Designing a minibinder against AP complex subunit sigma

A tyrosine stands out on one helix of the target, AP complex subunit sigma from Batrachochytrium dendrobatidis. Isoleucines, a valine and acidic residues share that helix, and a strand rich in lysine and arginine runs nearby. The binder has 66 residues, arranged as two helices joined by a loop. All structures and binding outcomes here are computed, not measured.

Target sequence: MIEYFIVFSKYGKMRLKRLFKTVSSGKKSQIMNDTMAQILKRTNAMSNILDFRGSRLIYKRYASLYFCASIEENDNELITLELIQRYVQLLDAYFGNVCELDIIYGIVEAYIILDELLIAGEMAEPNLRGLLKSITKCETIEQDLAIMENLIGHSVF

Starting binder: DEKRRAYYAARLLRLKAFLQLRRDIRKAIGKGGKKKNKKALEAANDRAMDNMDEVQEFELELKAEQ

Predicted complex (target, then binder):
Amino acid sequence: MIEYFIVFSKYGKMRLKRLFKTVSSGKKSQIMNDTMAQILKRTNAMSNILDFRGSRLIYKRYASLYFCASIEENDNELITLELIQRYVQLLDAYFGNVCELDIIYGIVEAYIILDELLIAGEMAEPNLRGLLKSITKCETIEQDLAIMENLIGHSVF
Amino acid sequence: DEKRRAYYAARLLRLKAFLQLRRDIRKAIGKGGKKKNKKALEAANDRAMDNMDEVQEFELELKAEQ
């Protein structure tokens, strides 16, 4: 089971974080920041797999971004690497040669794509057509809520 | 039943967080809307990460009650 999934820049800025396993309150951000720091220390010659604080970290760099999944020690590392590659492929298909700015501007879409790939921490098999449908549905709901808020003069949320 | 209700509650919280995040990003880049204000964009990104911490913590609490 994937415990958490993070995307961060080579300069140490967190761009996306998704938590699948309950952690102690007050330690969640520290654990993810410490994971980022551990990965940023590593060279290109080092393995994309390391053990850290009782978990196994699987990561891959694509351009200026790092993608990392934390898994339980007895989980399959190769399947996790495949998941990371699949996520980047889906981002590329949606954004067209995905870059860091695409993730920042399109953070909502990046979360939707990840949530279609990982259901409760388990890998699914989404396709691009299904992803576009999910994103369009979210945009429609957003527009409907904005119209409602204008009509009643305050935020529904 | 309660599992279905928890699922929809979690989806609604994520949607609310996504809408707030999109508003913050739009404010940071303005109407002309490129990467014109890096400081504001990075601040919006930082707020987004903090907001998602709260939403995901609550989502996990809902799942743990099942």

The tyrosine is the target's Y111. The starting design, which cannot be placed on the target with confidence, is the first running best, and each variant is made from the running best of the moment.

1. The thing to know about F to L at position 18 with L to I at position 60 is that the pair leaves the predicted interaction about where it was. One mutation falls in each helix, and both keep the side chain hydrophobic. Neither design has a reliable pose, so there are no contacts to compare. The starting design stays.

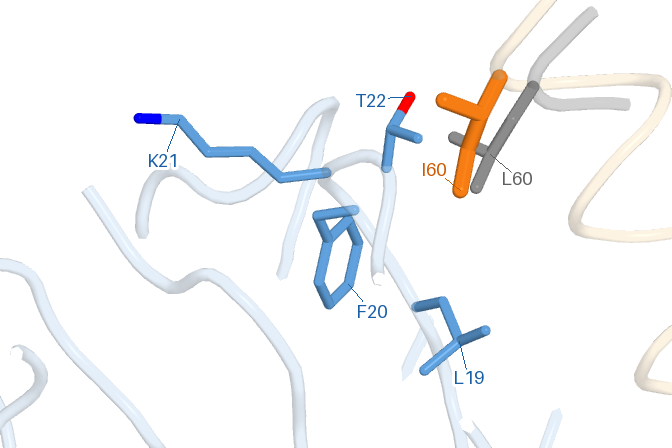
L to I at binder position 60 near target L19, F20, K21 and T22, with the old side chain gray, the new one orange and target residues blue. Here and below, any dashes link polar atoms that lie close in one sampled model; the discussion ignores those that don't recur across predictions.

2. K to R at position 34: essentially no change in predicted binding. This exchanges one positive side chain for another in the binder's loop. The binder's placement remains uncertain, and the mutation is dropped.

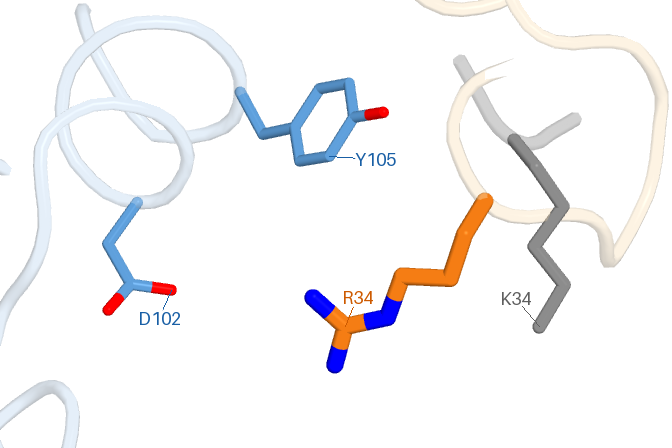
K to R at binder position 34, with target D102 and Y105.

3. The variant with L to M at position 60 looks like neither a better nor a worse binder than the running best in the model. Methionine is a more flexible hydrophobic residue for this spot late in the second helix, but no dependable pose emerges. Leucine stays.

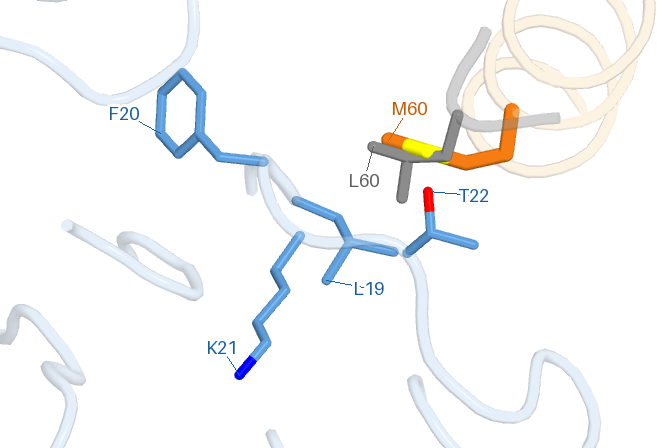
L to M at binder position 60, with target L19, F20, K21 and T22.

4. The predicted interaction between the target and the variant with E to D at position 59 is about the same. The second helix keeps its negative charge on a shorter side chain. With docking still unresolved, this says little about what the position needs, and the mutation is set aside.

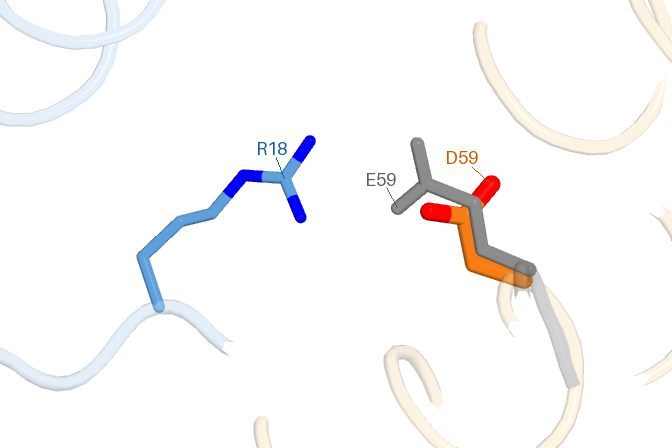
E to D at binder position 59, with target R18.

5. The thing to know about L to A at position 21 is that it greatly strengthens the predicted interaction. The binder now settles into a pose, with A21 on its first helix just grazing the target's V108. So light a contact is unlikely to supply the gain itself. More plausibly, leucine takes up too much room, and trimming it lets the surrounding side chains reach the target. This variant becomes the running best.

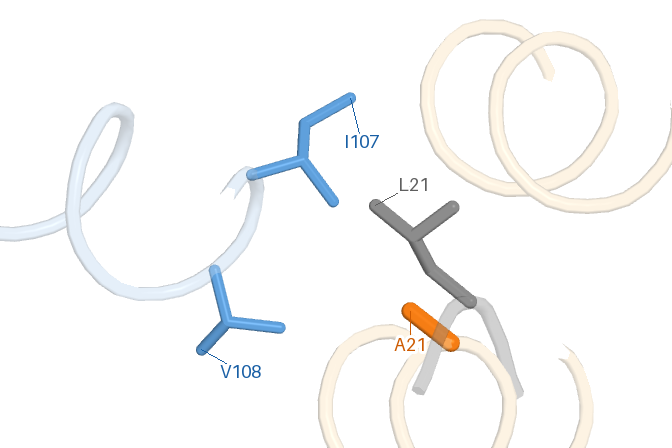
L to A at binder position 21, with target I107 and V108.

6. K to E at position 35 with N to A at position 45: a worse binder by prediction. Loop position 35 makes no lasting target contact with either charge. On the second helix, N45 hydrogen-bonds to the backbone of target I104, whereas alanine can only rest against that residue. Binder K34 and E42 gain packing on target Y105 and I104 respectively, while binder L12 loses target F157 and binder F18 loses target C138. The cost cannot be assigned to one mutation, and neither is kept.

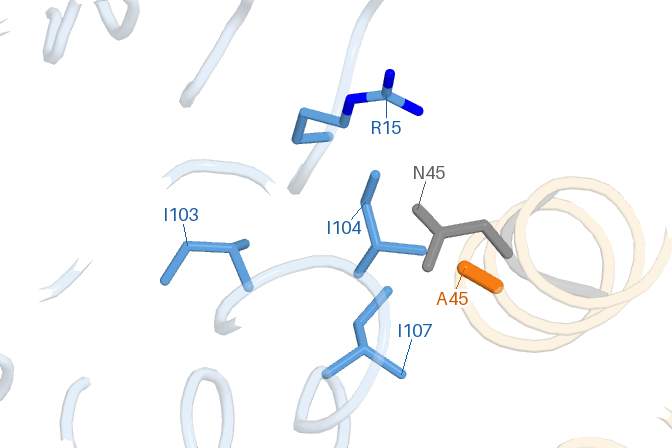
N to A at binder position 45, with target R15, I103, I104 and I107.

7. The variant with D to W at position 50 looks like a much worse binder than the running best in the model. D50, on the second helix, only brushes the target's K17, and tryptophan finds no consistent partner. That small difference does not explain so large a drop, though removing a negative charge near the basic strand may contribute. Aspartate stays.

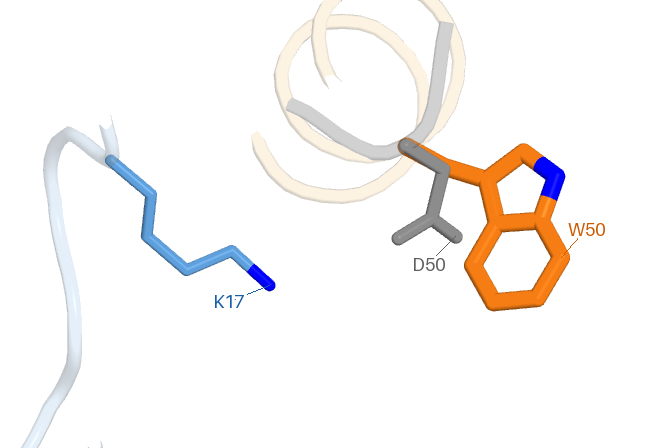
D to W at binder position 50, with target K17.

8. The predicted interaction between the target and the variant with L to F at position 19 and Q to K at position 56 suffers badly. On the first helix, binder L19 lightly touches target E142, L145, A146 and E149; phenylalanine presses against I141, E142, L145 and F157. On the second, Q56 packs against target R18 and hydrogen-bonds to the backbone of target K17 and L19; lysine trades all this for packing on target L19 and F20. Binder D50 gains a salt bridge to target K17, but binder L15, F18 and D53 lose their contacts with target I141 and C138 and the salt bridge to K28, respectively. The ring may crowd its neighbors, or the lysine may sit poorly beside a positive strand. Both mutations are discarded.

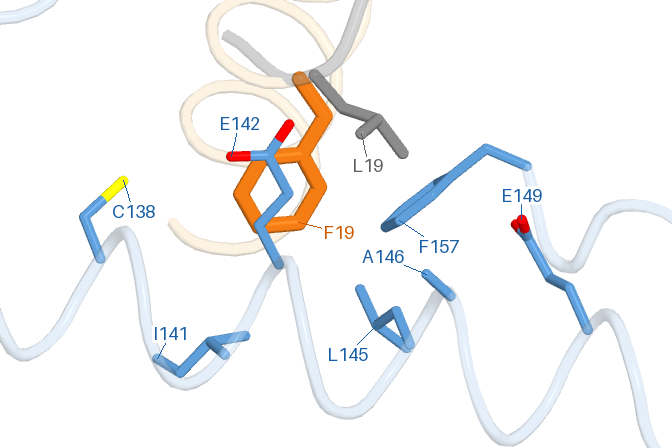
L to F at binder position 19, with target I141, E142, L145 and F157 among the residues drawn.

9. The thing to know about R to S at position 22 is that it sharply weakens the predicted interaction. From the first helix, R22 lies against target V108 and E142 and forms salt bridges with target E109, E139 and E142. Serine barely reaches V108 and E142. The likely reason for the loss is that this acidic cluster needs both arginine's length and its charge. R22 stays.

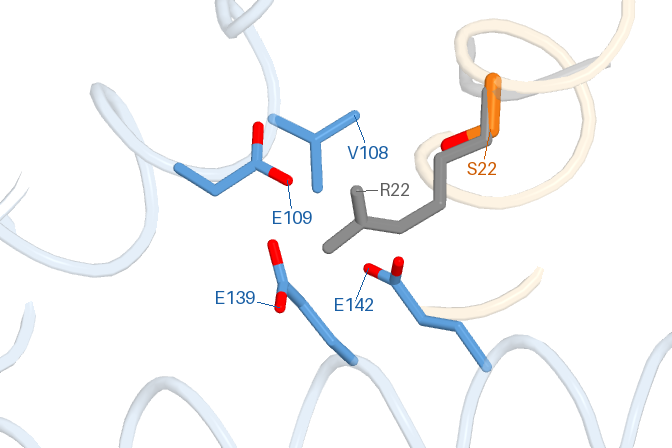
R to S at binder position 22, with target V108, E109, E139 and E142.

10. A to M at position 48 with D to E at position 53: a better binder by prediction. Both lie on the second helix. A48 touches only target I107, while methionine spreads across I107, V108 and Y111. E53 keeps the aspartate's salt bridge to target K17, though not its contacts with K28 in this model. Binder N45 gains packing on target I107, binder F18 leaves target Y111, and binder Q56 loses its hydrogen bond to the target K17 backbone. Fuller coverage of the hydrophobic patch is a plausible explanation, but the mutations are not tested apart. Both enter the running best.

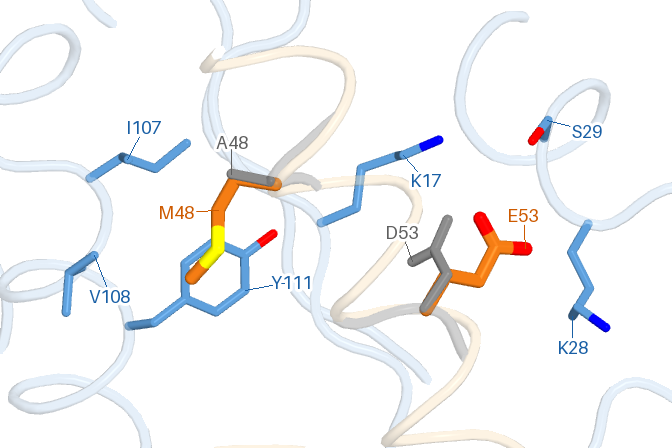
A to M at binder position 48 and D to E at position 53, with target K17, K28, I107, V108 and Y111.

11. The variant with D to Y at position 46 and M to Y at position 49 looks like a far worse binder than the running best in the model. On the second helix, D46's salt bridge to target K13 dwindles to a glancing contact. M49 lies along target M14, R15, L16 and K17; tyrosine loses L16, reaches I107 and hydrogen-bonds to the M14 and R15 backbone. Binder F18 regains target Y111, but binder N45 comes off target I107 and binder M48 off V108. Two added rings may keep the helix from seating closely, despite the new hydrogen bonds. Neither is kept.

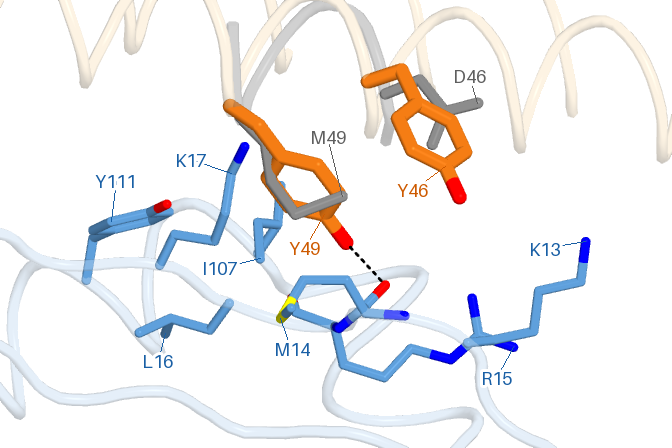
D to Y at binder position 46 and M to Y at position 49, with target K13, M14, R15, L16, K17 and I107.

12. The predicted interaction between the target and the variant with Q to D at position 56 is largely unaffected. Aspartate preserves the packing on target R18 and L19 and the hydrogen bond to that leucine's backbone, and adds a salt bridge to R18. Binder L19 also picks up target L145. The added charge pair may simply offset the cost of shedding water from an acid. Glutamine stays.

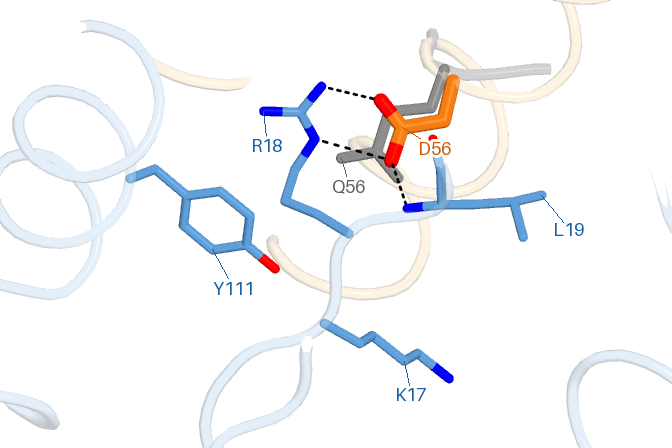
Q to D at binder position 56, with target K17, R18, L19 and Y111.

13. The thing to know about R to M at position 23 with N to V at position 45 is that the pair makes little difference to the predicted interaction. Position 23, on the first helix, has no persistent target contact either way. Valine gives up N45's hydrogen bond to the target I104 backbone and its contact with I107, packing instead against target R15 and I104. The hydrogen bond therefore seems replaceable, and its loss may not be the whole story in variant 6. The running best is unchanged.

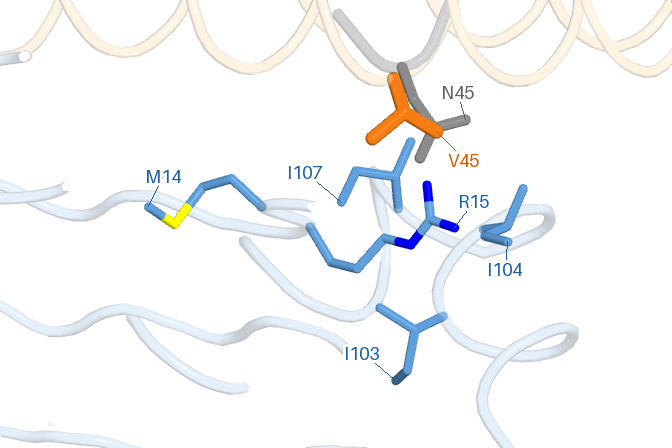
N to V at binder position 45, with target R15, I103, I104 and I107.

14. L to F at position 41: a much worse binder by prediction. L41, early in the second helix, rests on target Y105; phenylalanine sits on I104 instead, and the whole pose shifts. Binder E42 meets target K13, and binder N45 and E53 hydrogen-bond to the backbone of target M14 and S29 respectively. Meanwhile binder F18 loses target I112, binder I25 loses target Y105, and N45 loses its bond to target I104. The ring appears too bulky for the original fit, so leucine stays.

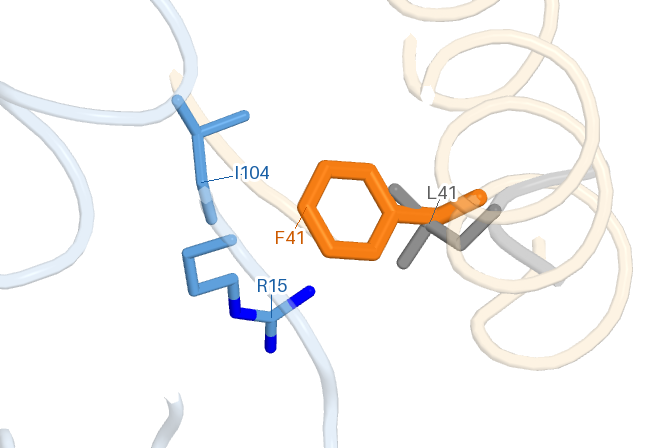
L to F at binder position 41, with the old binder laid onto the new pose and target R15 and I104 drawn.

15. The variant with D to H at position 46 looks about as good a binder as the running best in the model. Histidine loses the salt bridge to target K13 and makes no regular contact in its place. That bridge appears dispensable, which turns suspicion in variant 11 toward the tyrosine at position 49, though tyrosine at 46 is not cleared. Aspartate stays.

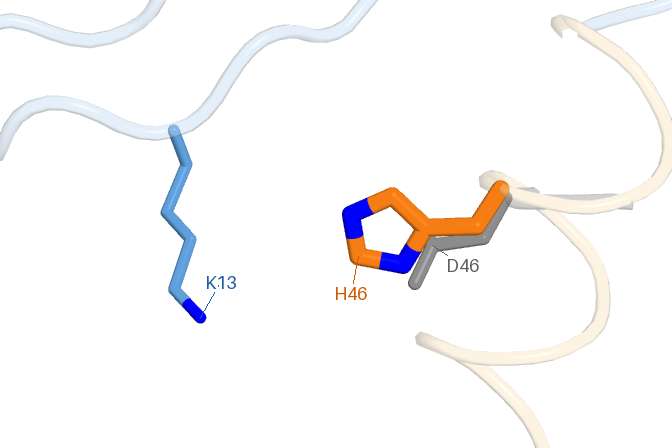
D to H at binder position 46, with target K13.

16. The predicted interaction between the target and the variant with K to R at position 16 hardly moves. K16, on the first helix, skims target E149 and F157, while arginine holds no stable contact. The charge is conserved and those touches are light, so probably little is at stake. Lysine is retained.

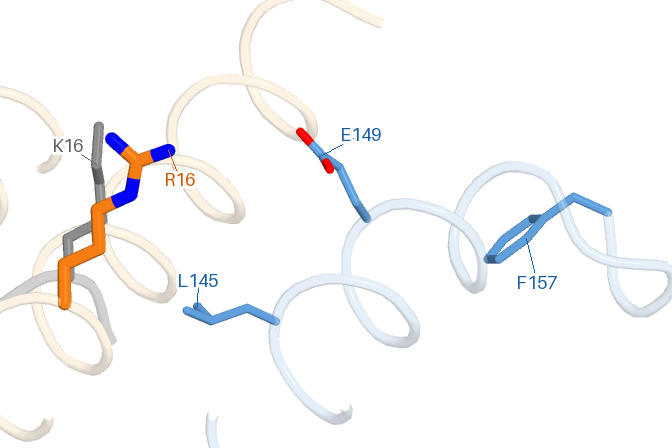
K to R at binder position 16, with target L145, E149 and F157.

17. The thing to know about M to V at position 52 is that it greatly weakens the predicted interaction. Both residues pack against target Y111 from the second helix, so contacts alone do not explain the drop. Valine is shorter, branches close to the backbone and favors helices less, so it may cover the ring poorly or unsettle the helix. Methionine stays.

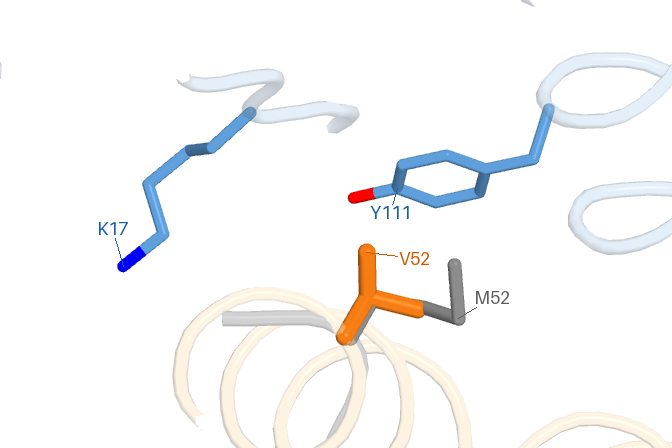
M to V at binder position 52, with target K17 and Y111.

18. M to Y at position 52: no appreciable change in predicted binding. Tyrosine keeps the contact with target Y111, extends to R18 and D115, and hydrogen-bonds to D115, while binder M48 slips off target V108. Set beside valine, this suggests that the position needs reach and accepts either a flexible chain or a ring. The mutation is not carried forward.

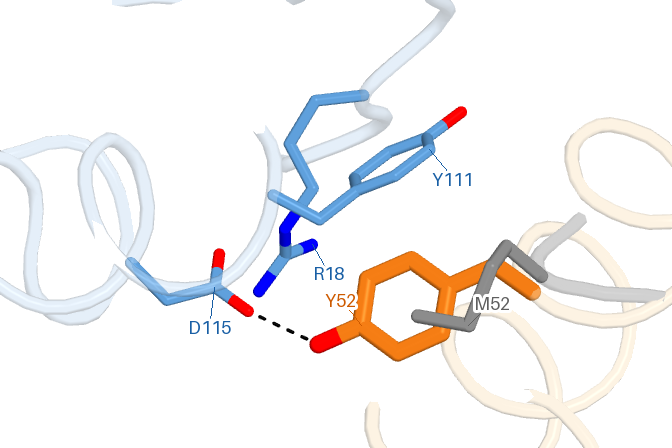
M to Y at binder position 52, with target R18, Y111 and D115.

19. The variant with L to I at position 60 looks like a better binder than the running best in the model. Both side chains lie against target L19, F20 and K21, so the gain is not evident from the contacts; isoleucine's shape may simply fit there more snugly. The same mutation shows no benefit in variant 1, but there it is paired with another in a binder that lacks a settled pose. This time it is kept.

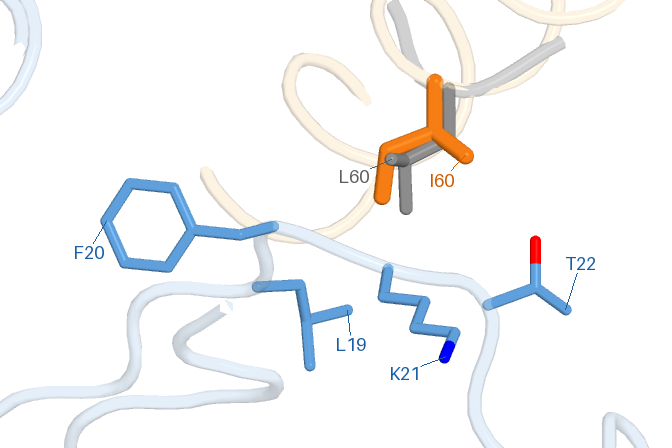
L to I at binder position 60, with target L19, F20, K21 and T22.

Variant 19 is the overall best, with a confidently modelled interface and far better predicted binding than the start. It carries L to A at position 21, A to M at position 48, D to E at position 53 and L to I at position 60.

Final binder: DEKRRAYYAARLLRLKAFLQARRDIRKAIGKGGKKKNKKALEAANDRMMDNMEEVQEFEIELKAEQ

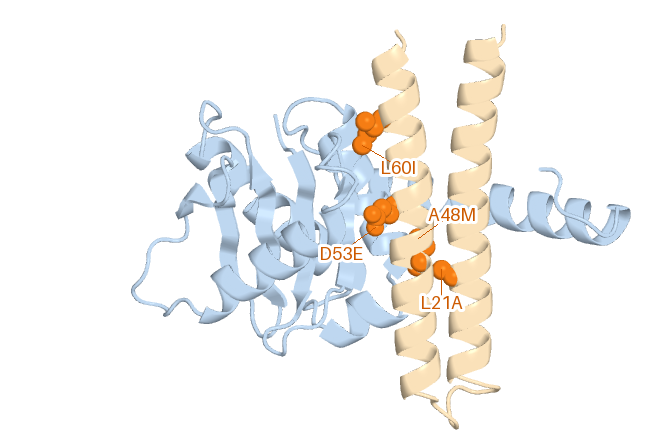
The whole final complex, with the target pale blue, the binder pale orange and side chains that differ from the start as orange spheres.

The predictions favor a binder that covers the target's hydrophobic helix while matching the charges on either side. On the binder's first helix, they call for a small residue at position 21 beside target V108, and arginine at 22 for target E109, E139 and E142. In the best model, binder F18 also packs against target V108 and I112, and binder R14 pairs with target D115, although neither is tested alone.

On the second helix, the predictions favor leucine at 41, which joins binder I25 and I29 on target Y105. They favor long side chains around target Y111: methionine at 48, supported only together with E53, and methionine or tyrosine at 52. Along the target's strand and the loop beyond, they favor keeping methionine at 49 and using isoleucine at 60. Acidic residues complement this basic edge, with binder E42 meeting target K13 and R15, binder E53 meeting K17 and K28, binder E57 meeting K28 and binder E59 meeting R18 in the final model. Single salt bridges can matter little, however, as binder positions 46 and 56 show.

The predictions argue against leucine at binder position 21, serine at 22, valine at 52, and large rings at 41 or 50. Rings at 19 and 49 and lysine at 56 are also suspect, though each is seen only alongside another mutation. Extra contacts are not favored when they come at the expense of the packing already in place.